# Editing a minibinder against a bacterial cupin domain-containing protein

The target is a cupin domain-containing protein from bacteria.

Target sequence: MKLIEIKDKLTNLQTGELIIGSELTGSHACYMIYGVLNPGEKNWLIKPGRGHEEIVLIIKGRIKVTGVWEGELTEGDAFHIEGEESLYFENLSDTDAIYVIAGGHSEQGHHH

Starting binder: NYIKYIKEKMSKYGVSEEEADELLNLLREAKRFVYPIEGVSEKNKEDYQEIKSLIIQILAYLKNFTAEAKEKIKKLREKLEKKLKEAIKKQQ

Modelled complex:
């Protein structure tokens, strides 16, 4: 077990993504992303990339989603996205929206 | 720094919101390619280091966005797009 010291990075993250990945853990097996969208931010790409899958959880706020799926998400909503699938977030709230991603490698030979 | 502030600075130098969004999304895609996947594979090591270097340089210019930074970012973005596409293709 290894503690990851990210409190100062989170405090300084006014908008954008903090990636907790191999640079911090030494492991390529999994990663986590903490994302912050300010009010009115839009066209915000969510895309795992080839060889990856992600579970995205909305922590705070209301987000409009477009791309391979269209709709609105709020606190507690989650979805699974994989590979080259692309979504775009827009923060519909008048406060920061926050999401967390748990991500990892897709299974080799994974067939849908 | 707030992304809204960065976009406002870029707009002052003639970069549209759409152009800024495309750049920011390229950086998000490149970070996901480099950080989660970056392996100990010697076959891709040089590509990963070059893509990381391009991300760092673009971010540095974004922090102090000027007319000179705009021109530097334009070239760095083109190079990042090319290297990212090539690196993704090599993984097949």
């Amino acid at each position: 077990m290894k503690l990851i010291e990210i409190k100062d990075k989170l405090t300084n993250l006014q908008t954008g993504e903090l990636i907790i990945g191999s640079e911090l853990t030494g492991s390529h097996a999994c990663y986590m992303i903490y994302g912050v969208l300010n009010p009115g931010e839009k066209n915000w790409l969510i895309k795992p990339g080839r060889g990856h899958e992600e579970i995205v959880l909305i922590i705070k706020g209301r987000i409009k989603v477009t791309g391979v799926w269209e709709g609105e998400l709020t606190e507690g909503d989650a979805f699974h996205i994989e590979g080259e699938e692309s979504l775009y977030f827009e923060n519909l709230s008048d406060t920061d929206a926050i999401y967390v991603i748990a991500g990892g490698h897709s299974e080799q030979g994974h067939h849908h | 720094n707030y992304i809204k502030y960065i976009k406002e600075k870029m707009s002052k130098y003639g970069v549209s919101e759409e152009e800024a969004d495309e750049l920011l999304n390229l950086l998000r895609e490149a970070k996901r390619f480099v950080y989660p996947i970056e392996g100990v594979s010697e076959k891709n090591k040089e590509d990963y280091q070059e893509i990381k270097s391009l991300i760092i340089q673009i971010l540095a210019y974004l922090k102090n966005f000027t007319a000179e930074a705009k021109e530097k970012i334009k070239k760095l973005r083109e190079k990042l797009e090319k290297k990212l596409k090539e690196a993704i293709k090599k993984q097949q």

Every structure and every effect on binding described here comes from computation, not measurement.

## Design 1: K4→Y + R28→L + E29→P + V40→H

In the binder's second helix, R28 rests against target W44 and E29 forms a salt bridge with target K47. K4 and V40 make little or no contact.

Predicted affinity falls sharply from the starting level, and no reliable binding mode emerges. Proline within a helix is a plausible culprit, though the edits cannot be separated.

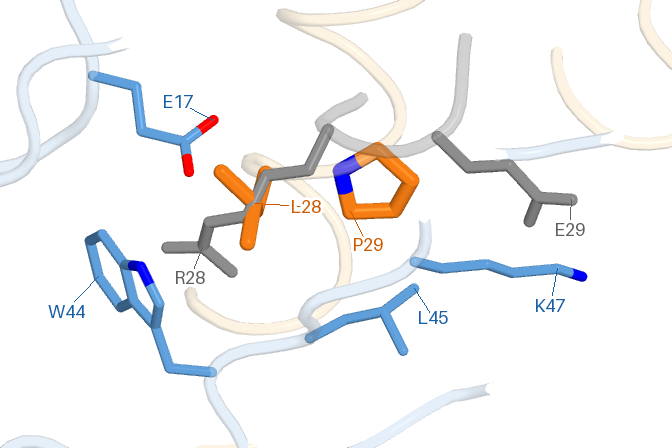
R28→L and E29→P near target E17, W44, L45 and K47, with old side chains in gray, new ones in orange and target residues in blue. In every panel, a dashed line is a polar contact in that particular model; a bond that most other predictions lack is treated as absent in the text.

## Design 2: P36→F

Binder P36, late in the second helix, lies against target Y31.

The edit is predicted to boost binding greatly, making this the best design so far. F36 keeps the Y31 contact, while binder R28 reaches target E17 and binder Y35 gains a backbone hydrogen bond with target S22. An aromatic ring probably covers Y31 better, and removing proline may relax the helix.

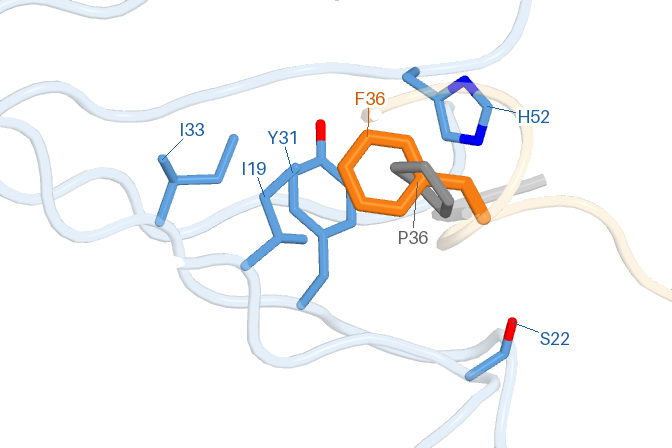
P36→F among target I19, S22, Y31, I33 and H52.

## Design 3: Y35→N

Neighboring Y35 sits against target I19 and E23, and its backbone hydrogen-bonds to target S22.

Predicted affinity is much lower. N35 retains I19 and a bond to S22 but loses E23, and binder R32 loses its salt bridge to target E54. The damage may come from this wider disturbance as much as from losing the ring.

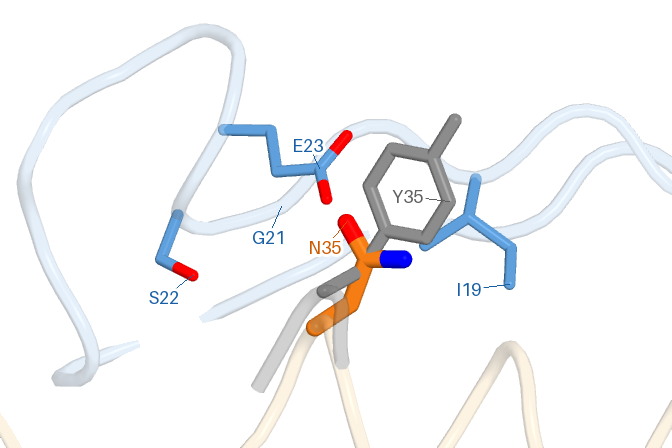
Y35→N beside target I19, G21, S22 and E23.

## Design 4: R32→M

Binder R32, in the second helix, forms salt bridges with target E17 and E54, leans on I19 and I33, and hydrogen-bonds to the K47 backbone.

Methionine is predicted to diminish binding greatly. It contacts target Y31 and I33 but cannot pair with the glutamates. Binder R28 picks up a salt bridge to target E17, which apparently does not compensate.

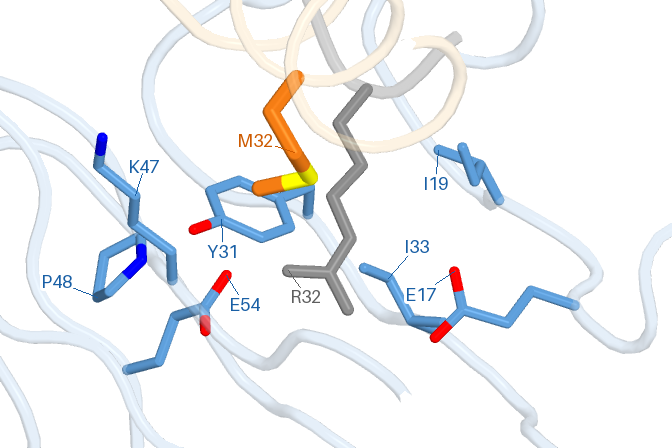
R32→M with target E17, I19, Y31, I33, K47, P48 and E54.

## Design 5: F36→M

This edit replaces the binder ring that lies against target Y31.

Predicted affinity falls steeply, even though M36 touches target I19 and I33 as well as Y31. The contacts alone do not explain this. A flat, rigid ring may suit the surface better than a flexible chain.

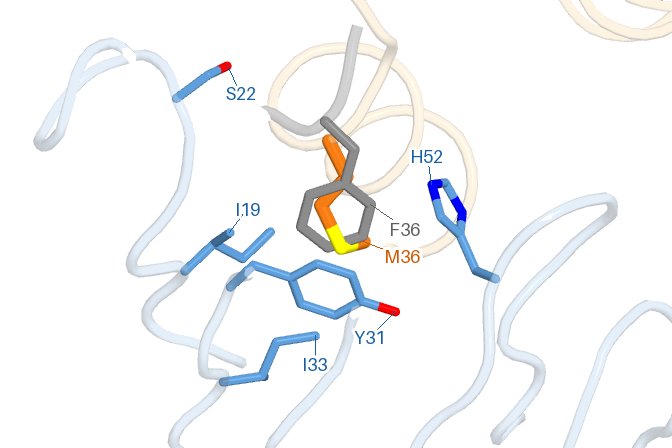
F36→M near target I19, S22, Y31, I33 and H52.

## Design 6: D21→T + R28→H + R32→W + Y48→R

Binder D21 hydrogen-bonds to target N43, and Y48, in the third helix, to target E23. R28 lies against target E17 and W44, while R32 bridges E17 and E54.

Together the edits are predicted to diminish binding severely, leaving no dependable placement on the target. Losing R32's charge could be enough, but the other edits may contribute.

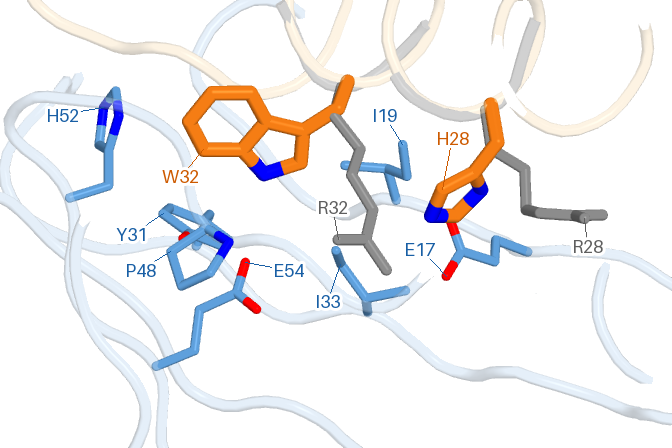
R32→W and R28→H, with the variant overlaid on the earlier pose, near target E17, I33, H52 and E54.

## Design 7: E38→Q

Binder E38, in the loop after the second helix, touches target H28 and hydrogen-bonds to H105.

For so conservative an edit, predicted affinity is far lower. Q38 only grazes target H28, R50 and H52, and the H105 bond disappears. The carboxylate may suit this histidine-rich patch better than an amide.

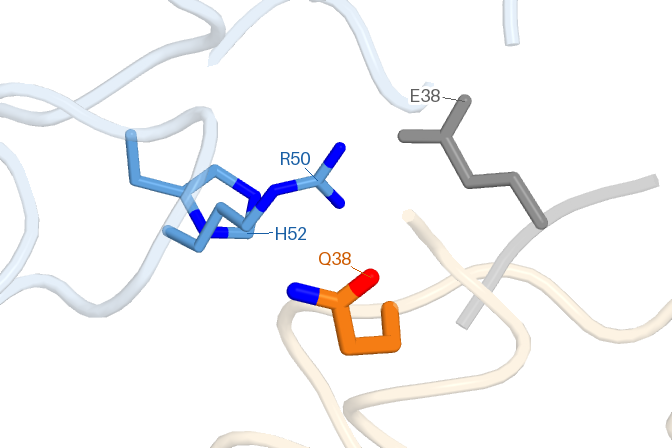
E38→Q near target R50 and H52, with the old binder overlaid on the new pose.

## Design 8: E29→V + R32→Y + F36→Y + E38→D

Binder E29 pairs with target K47, and R32 with target E17 and E54. F36 covers target Y31, and E38 bonds to target H105.

Predicted affinity falls a long way, and the complex cannot be modelled with confidence. Positions 32, 36 and 38 have each been sensitive alone, so no single edit can be blamed.

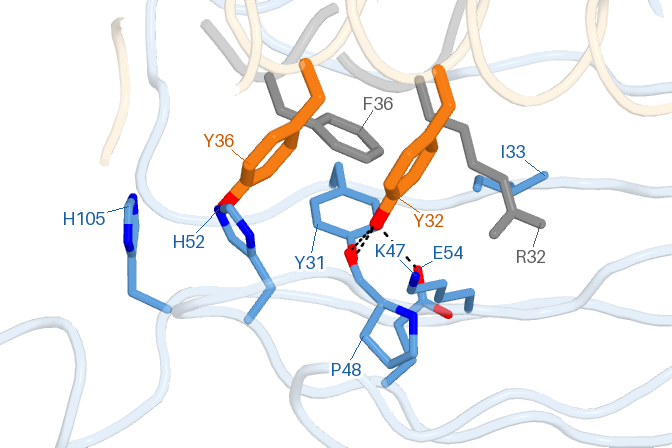
R32→Y and F36→Y near target Y31, I33, K47, H52 and E54.

## Design 9: N1→A + E17→Q + Y35→F + E38→Y

Binder N1 hydrogen-bonds to target N38, and binder E17 pairs with target K42. Y35 contacts target I19, S22 and E23, and E38 contacts target H28 and H105.

Predicted affinity is essentially unchanged, and the edits are not kept. F35 preserves the S22 and E23 contacts, while the other new residues touch the target faintly at most. Glutamate at 38 thus seems dispensable in this combination, and the contacts do not show why tyrosine is tolerated when glutamine was not.

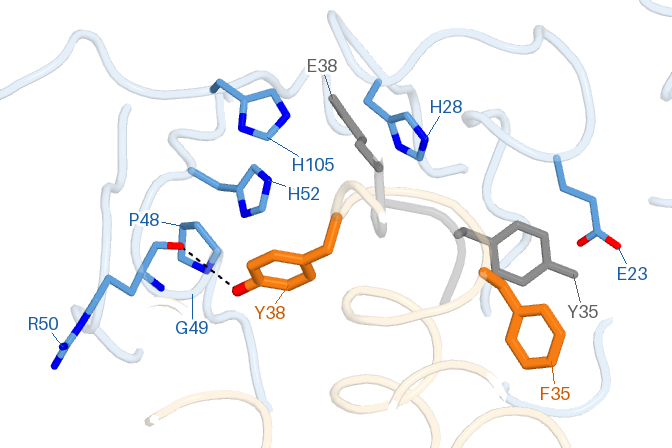
Y35→F and E38→Y near target E23, H28, R50, H52 and H105.

## Design 10: N1→S + I3→V + I37→N + Y48→K

At the binder's N-terminus, N1 bonds to target N38, and I3 rests on target T15 and E41. The I37 backbone bonds to target S22, and Y48 bonds to target E23.

Predicted affinity rises clearly, and these edits join F36 in the best design so far. Of the new residues, only V3 keeps a firm contact, with target T15. However, binder Y2 now reaches target N12 and L13, and binder L24 meets T15. Closer seating against this target loop may explain the gain, though no edit can take individual credit.

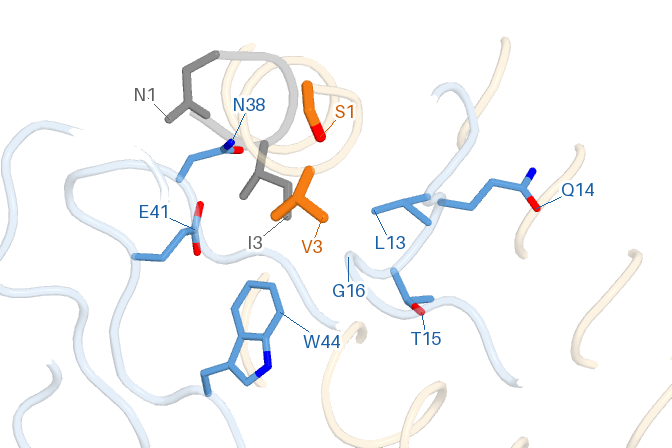
I3→V and N1→S near target L13, Q14, T15, N38, E41 and W44.

## Design 11: E17→L + N25→V + N37→T + Q92→E

Binder N25, in the second helix, hydrogen-bonds to the backbone of target N43 and L45. C-terminal Q92 lies against target R50, while binder E17 and N37 are peripheral.

The set is predicted to diminish binding strongly. V25 still touches L45, but its side chain cannot hydrogen-bond, and binder E29 loses its salt bridge to target K47. These lost polar links are a likely cause, though none is tested alone.

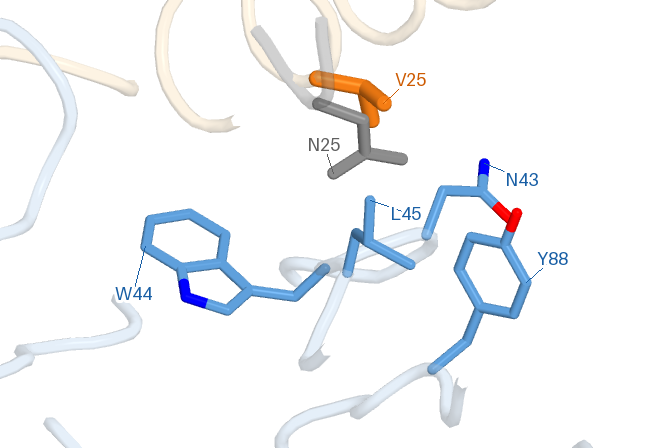
N25→V beside target N43, W44, L45 and Y88.

## Design 12: E17→D + R28→L + L59→E + Q91→M

Binder R28 now bonds to the backbone of target T15 and lies along T15, E17 and W44. L59, in the third helix, touches target Q14. Binder E17 and Q91 only skim the target.

Predicted affinity is far lower, with no trustworthy bound arrangement. Leucine cannot make R28's hydrogen bond, and E59 puts charge at a hydrophobic position. Either could be responsible.

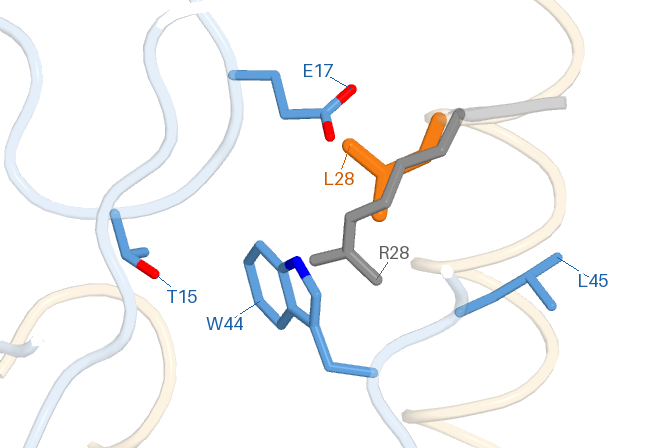
R28→L near target T15, E17, W44 and L45.

## Design 13: L24→M + R32→S + N37→T + G39→D

Binder L24 rests on target T15. R32 bridges target E17 and E54 and contacts I33 and P48. N37 and G39 brush target H52 and H28, respectively.

Predicted affinity falls heavily. S32 bonds to the P48 backbone and T37 engages H28 and H52, but M24 makes only slight contact. The loss of R32's salt bridges is the leading suspect.

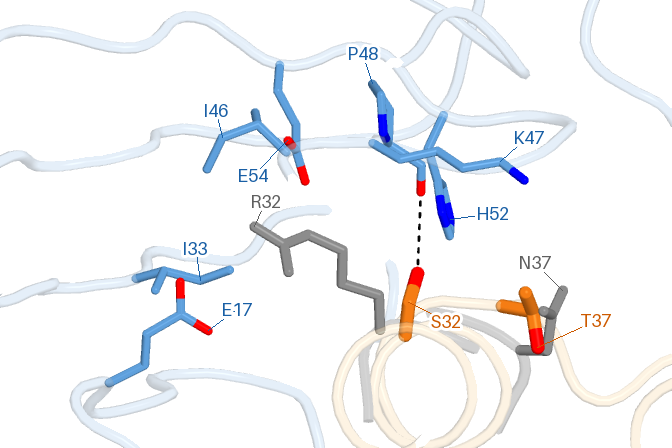
R32→S and N37→T near target E17, I33, P48, H52 and E54.

## Design 14: S1→N + R32→I + F36→I + E38→K

Binder R32 pairs with target E17 and E54, and F36 lies against target Y31 and H52. S1 and E38 touch the target only lightly.

This combination is predicted to diminish binding drastically. The binder shifts, and none of the new residues holds a stable contact. Removing the arginine and the ring together probably leaves this end of the helix unanchored.

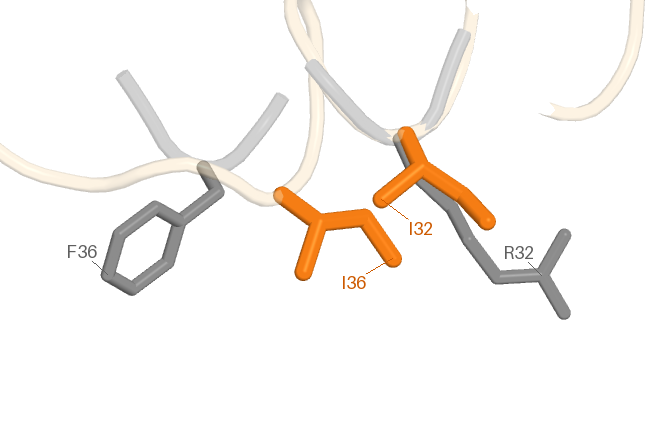
F36→I and R32→I, with the old binder overlaid on the new pose and no target residue close enough to draw.

## Design 15: Y35→N

In the best design so far, binder Y35 contacts target I19 and E23 but no longer bonds to S22.

Predicted affinity holds about level, and the edit is not adopted. N35 touches I19 and bonds to S22 through its backbone. Unlike in design 3, binder R32 keeps its salt bridge to target E54, which may be why the same edit is tolerated here.

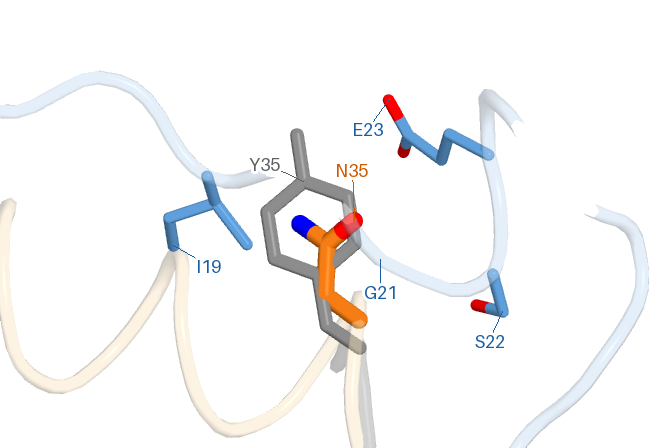
Y35→N next to target I19, G21, S22 and E23.

## Design 16: L59→A

Binder L59 reaches from the third helix to target Q14.

With alanine, predicted affinity is much lower. A59 has no lasting target contact, and binder Y2 and K31 lose touch with target N12 and I19, respectively. Leucine's bulk probably supports the neighboring interface as well as covering Q14.

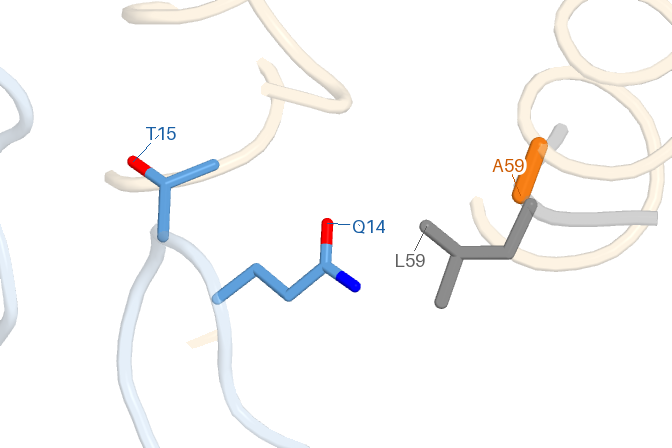
L59→A near target Q14 and T15.

## Design 17: Y2→F

Binder Y2, in the first helix, lies along target N12, L13 and Q14.

Removing its hydroxyl leaves predicted affinity about the same, and tyrosine stays. F2 contacts only Q14, suggesting that the reach to N12 and L13 adds little by itself.

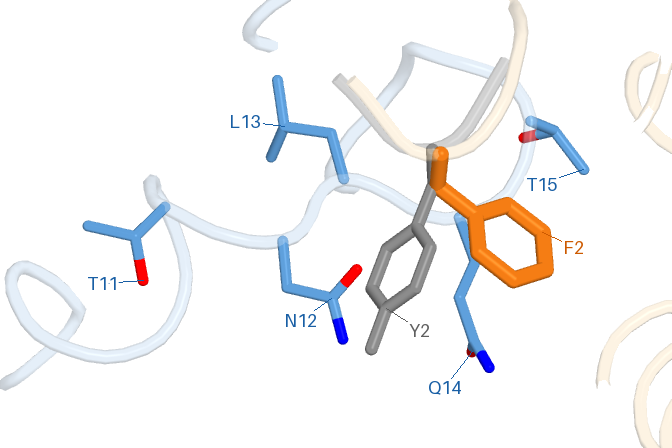
Y2→F beside target N12, L13, Q14 and T15.

## Design 18: K31→V

Binder K31, in the second helix, leans on target I19.

Predicted affinity barely moves, so the edit is not carried forward. V31 also touches I19, suggesting that this contact relies on the hydrocarbon part of the side chain rather than its charge.

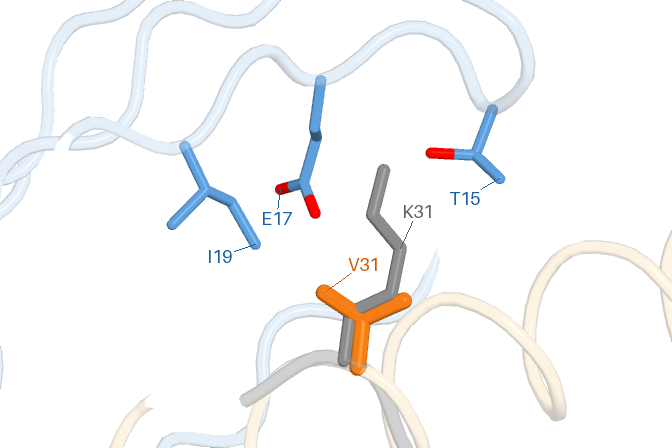
K31→V near target T15, E17 and I19.

## Design 19: R32→I

Binder R32 links target E17 and E54 while resting against I33 and P48.

Isoleucine is predicted to diminish binding greatly. It merely brushes the surrounding target residues, and a new salt bridge from binder R28 to target E17 again fails to compensate. As with methionine, hydrophobic bulk seems a poor substitute for a long, positively charged side chain.

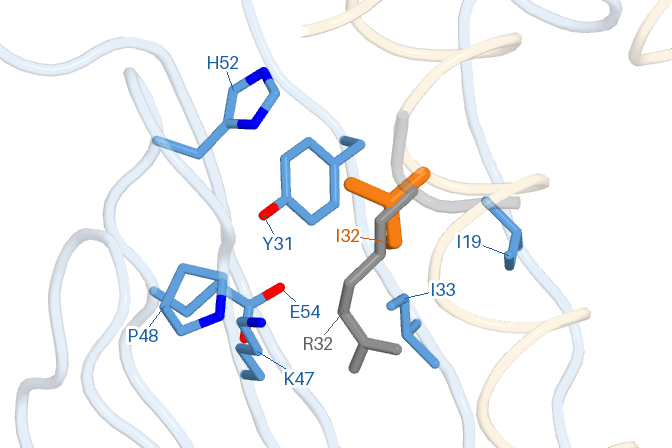
R32→I among target I19, Y31, I33, P48, H52 and E54.

## What this target wants from a binder

The best design overall is design 10, which carries N1→S + I3→V + P36→F + I37→N + Y48→K. Its predicted affinity is far higher than the starting binder's, and its interface is modelled with confidence.

Final binder: SYVKYIKEKMSKYGVSEEEADELLNLLREAKRFVYFNEGVSEKNKEDKQEIKSLIIQILAYLKNFTAEAKEKIKKLREKLEKKLKEAIKKQQ

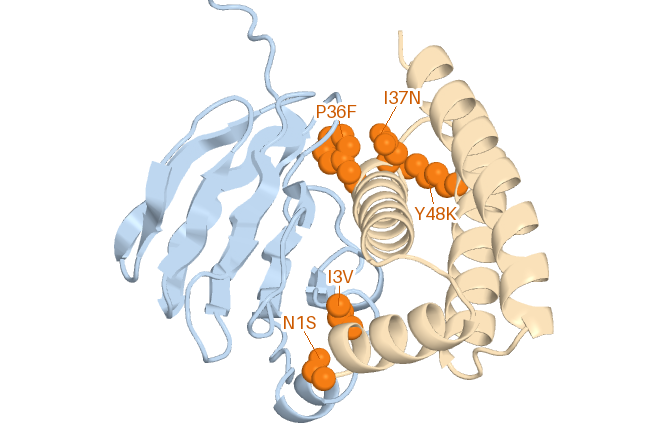
The final complex, with the target in pale blue, the binder in pale orange and side chains that differ from the start as orange spheres.

The predictions favor an interface carried mainly by the binder's second helix. Arginine at 32 pairs with target E17 and E54, and every design replacing it fares far worse. At 36, against target Y31 and H52, phenylalanine is preferred to proline or methionine. From the third helix, position 59 favors leucine's bulk over alanine beside target Q14.

With less certainty, since they were edited only in groups, the predictions favor keeping binder N25 for hydrogen bonds to the target backbone, R28 along target T15 and W44, and E29 opposite target K47. A snug fit around target T15, involving binder V3 and L24, also accompanies higher predicted affinity.

There is more freedom at binder position 2, which accepts phenylalanine, and 31, which accepts valine. Positions 35 and 38 appear to depend on the surrounding sequence. The predictions argue against proline in the second helix, shrinking L59, and trading the charge of R32 or the ring of F36 for an aliphatic side chain, even one that touches more of the target.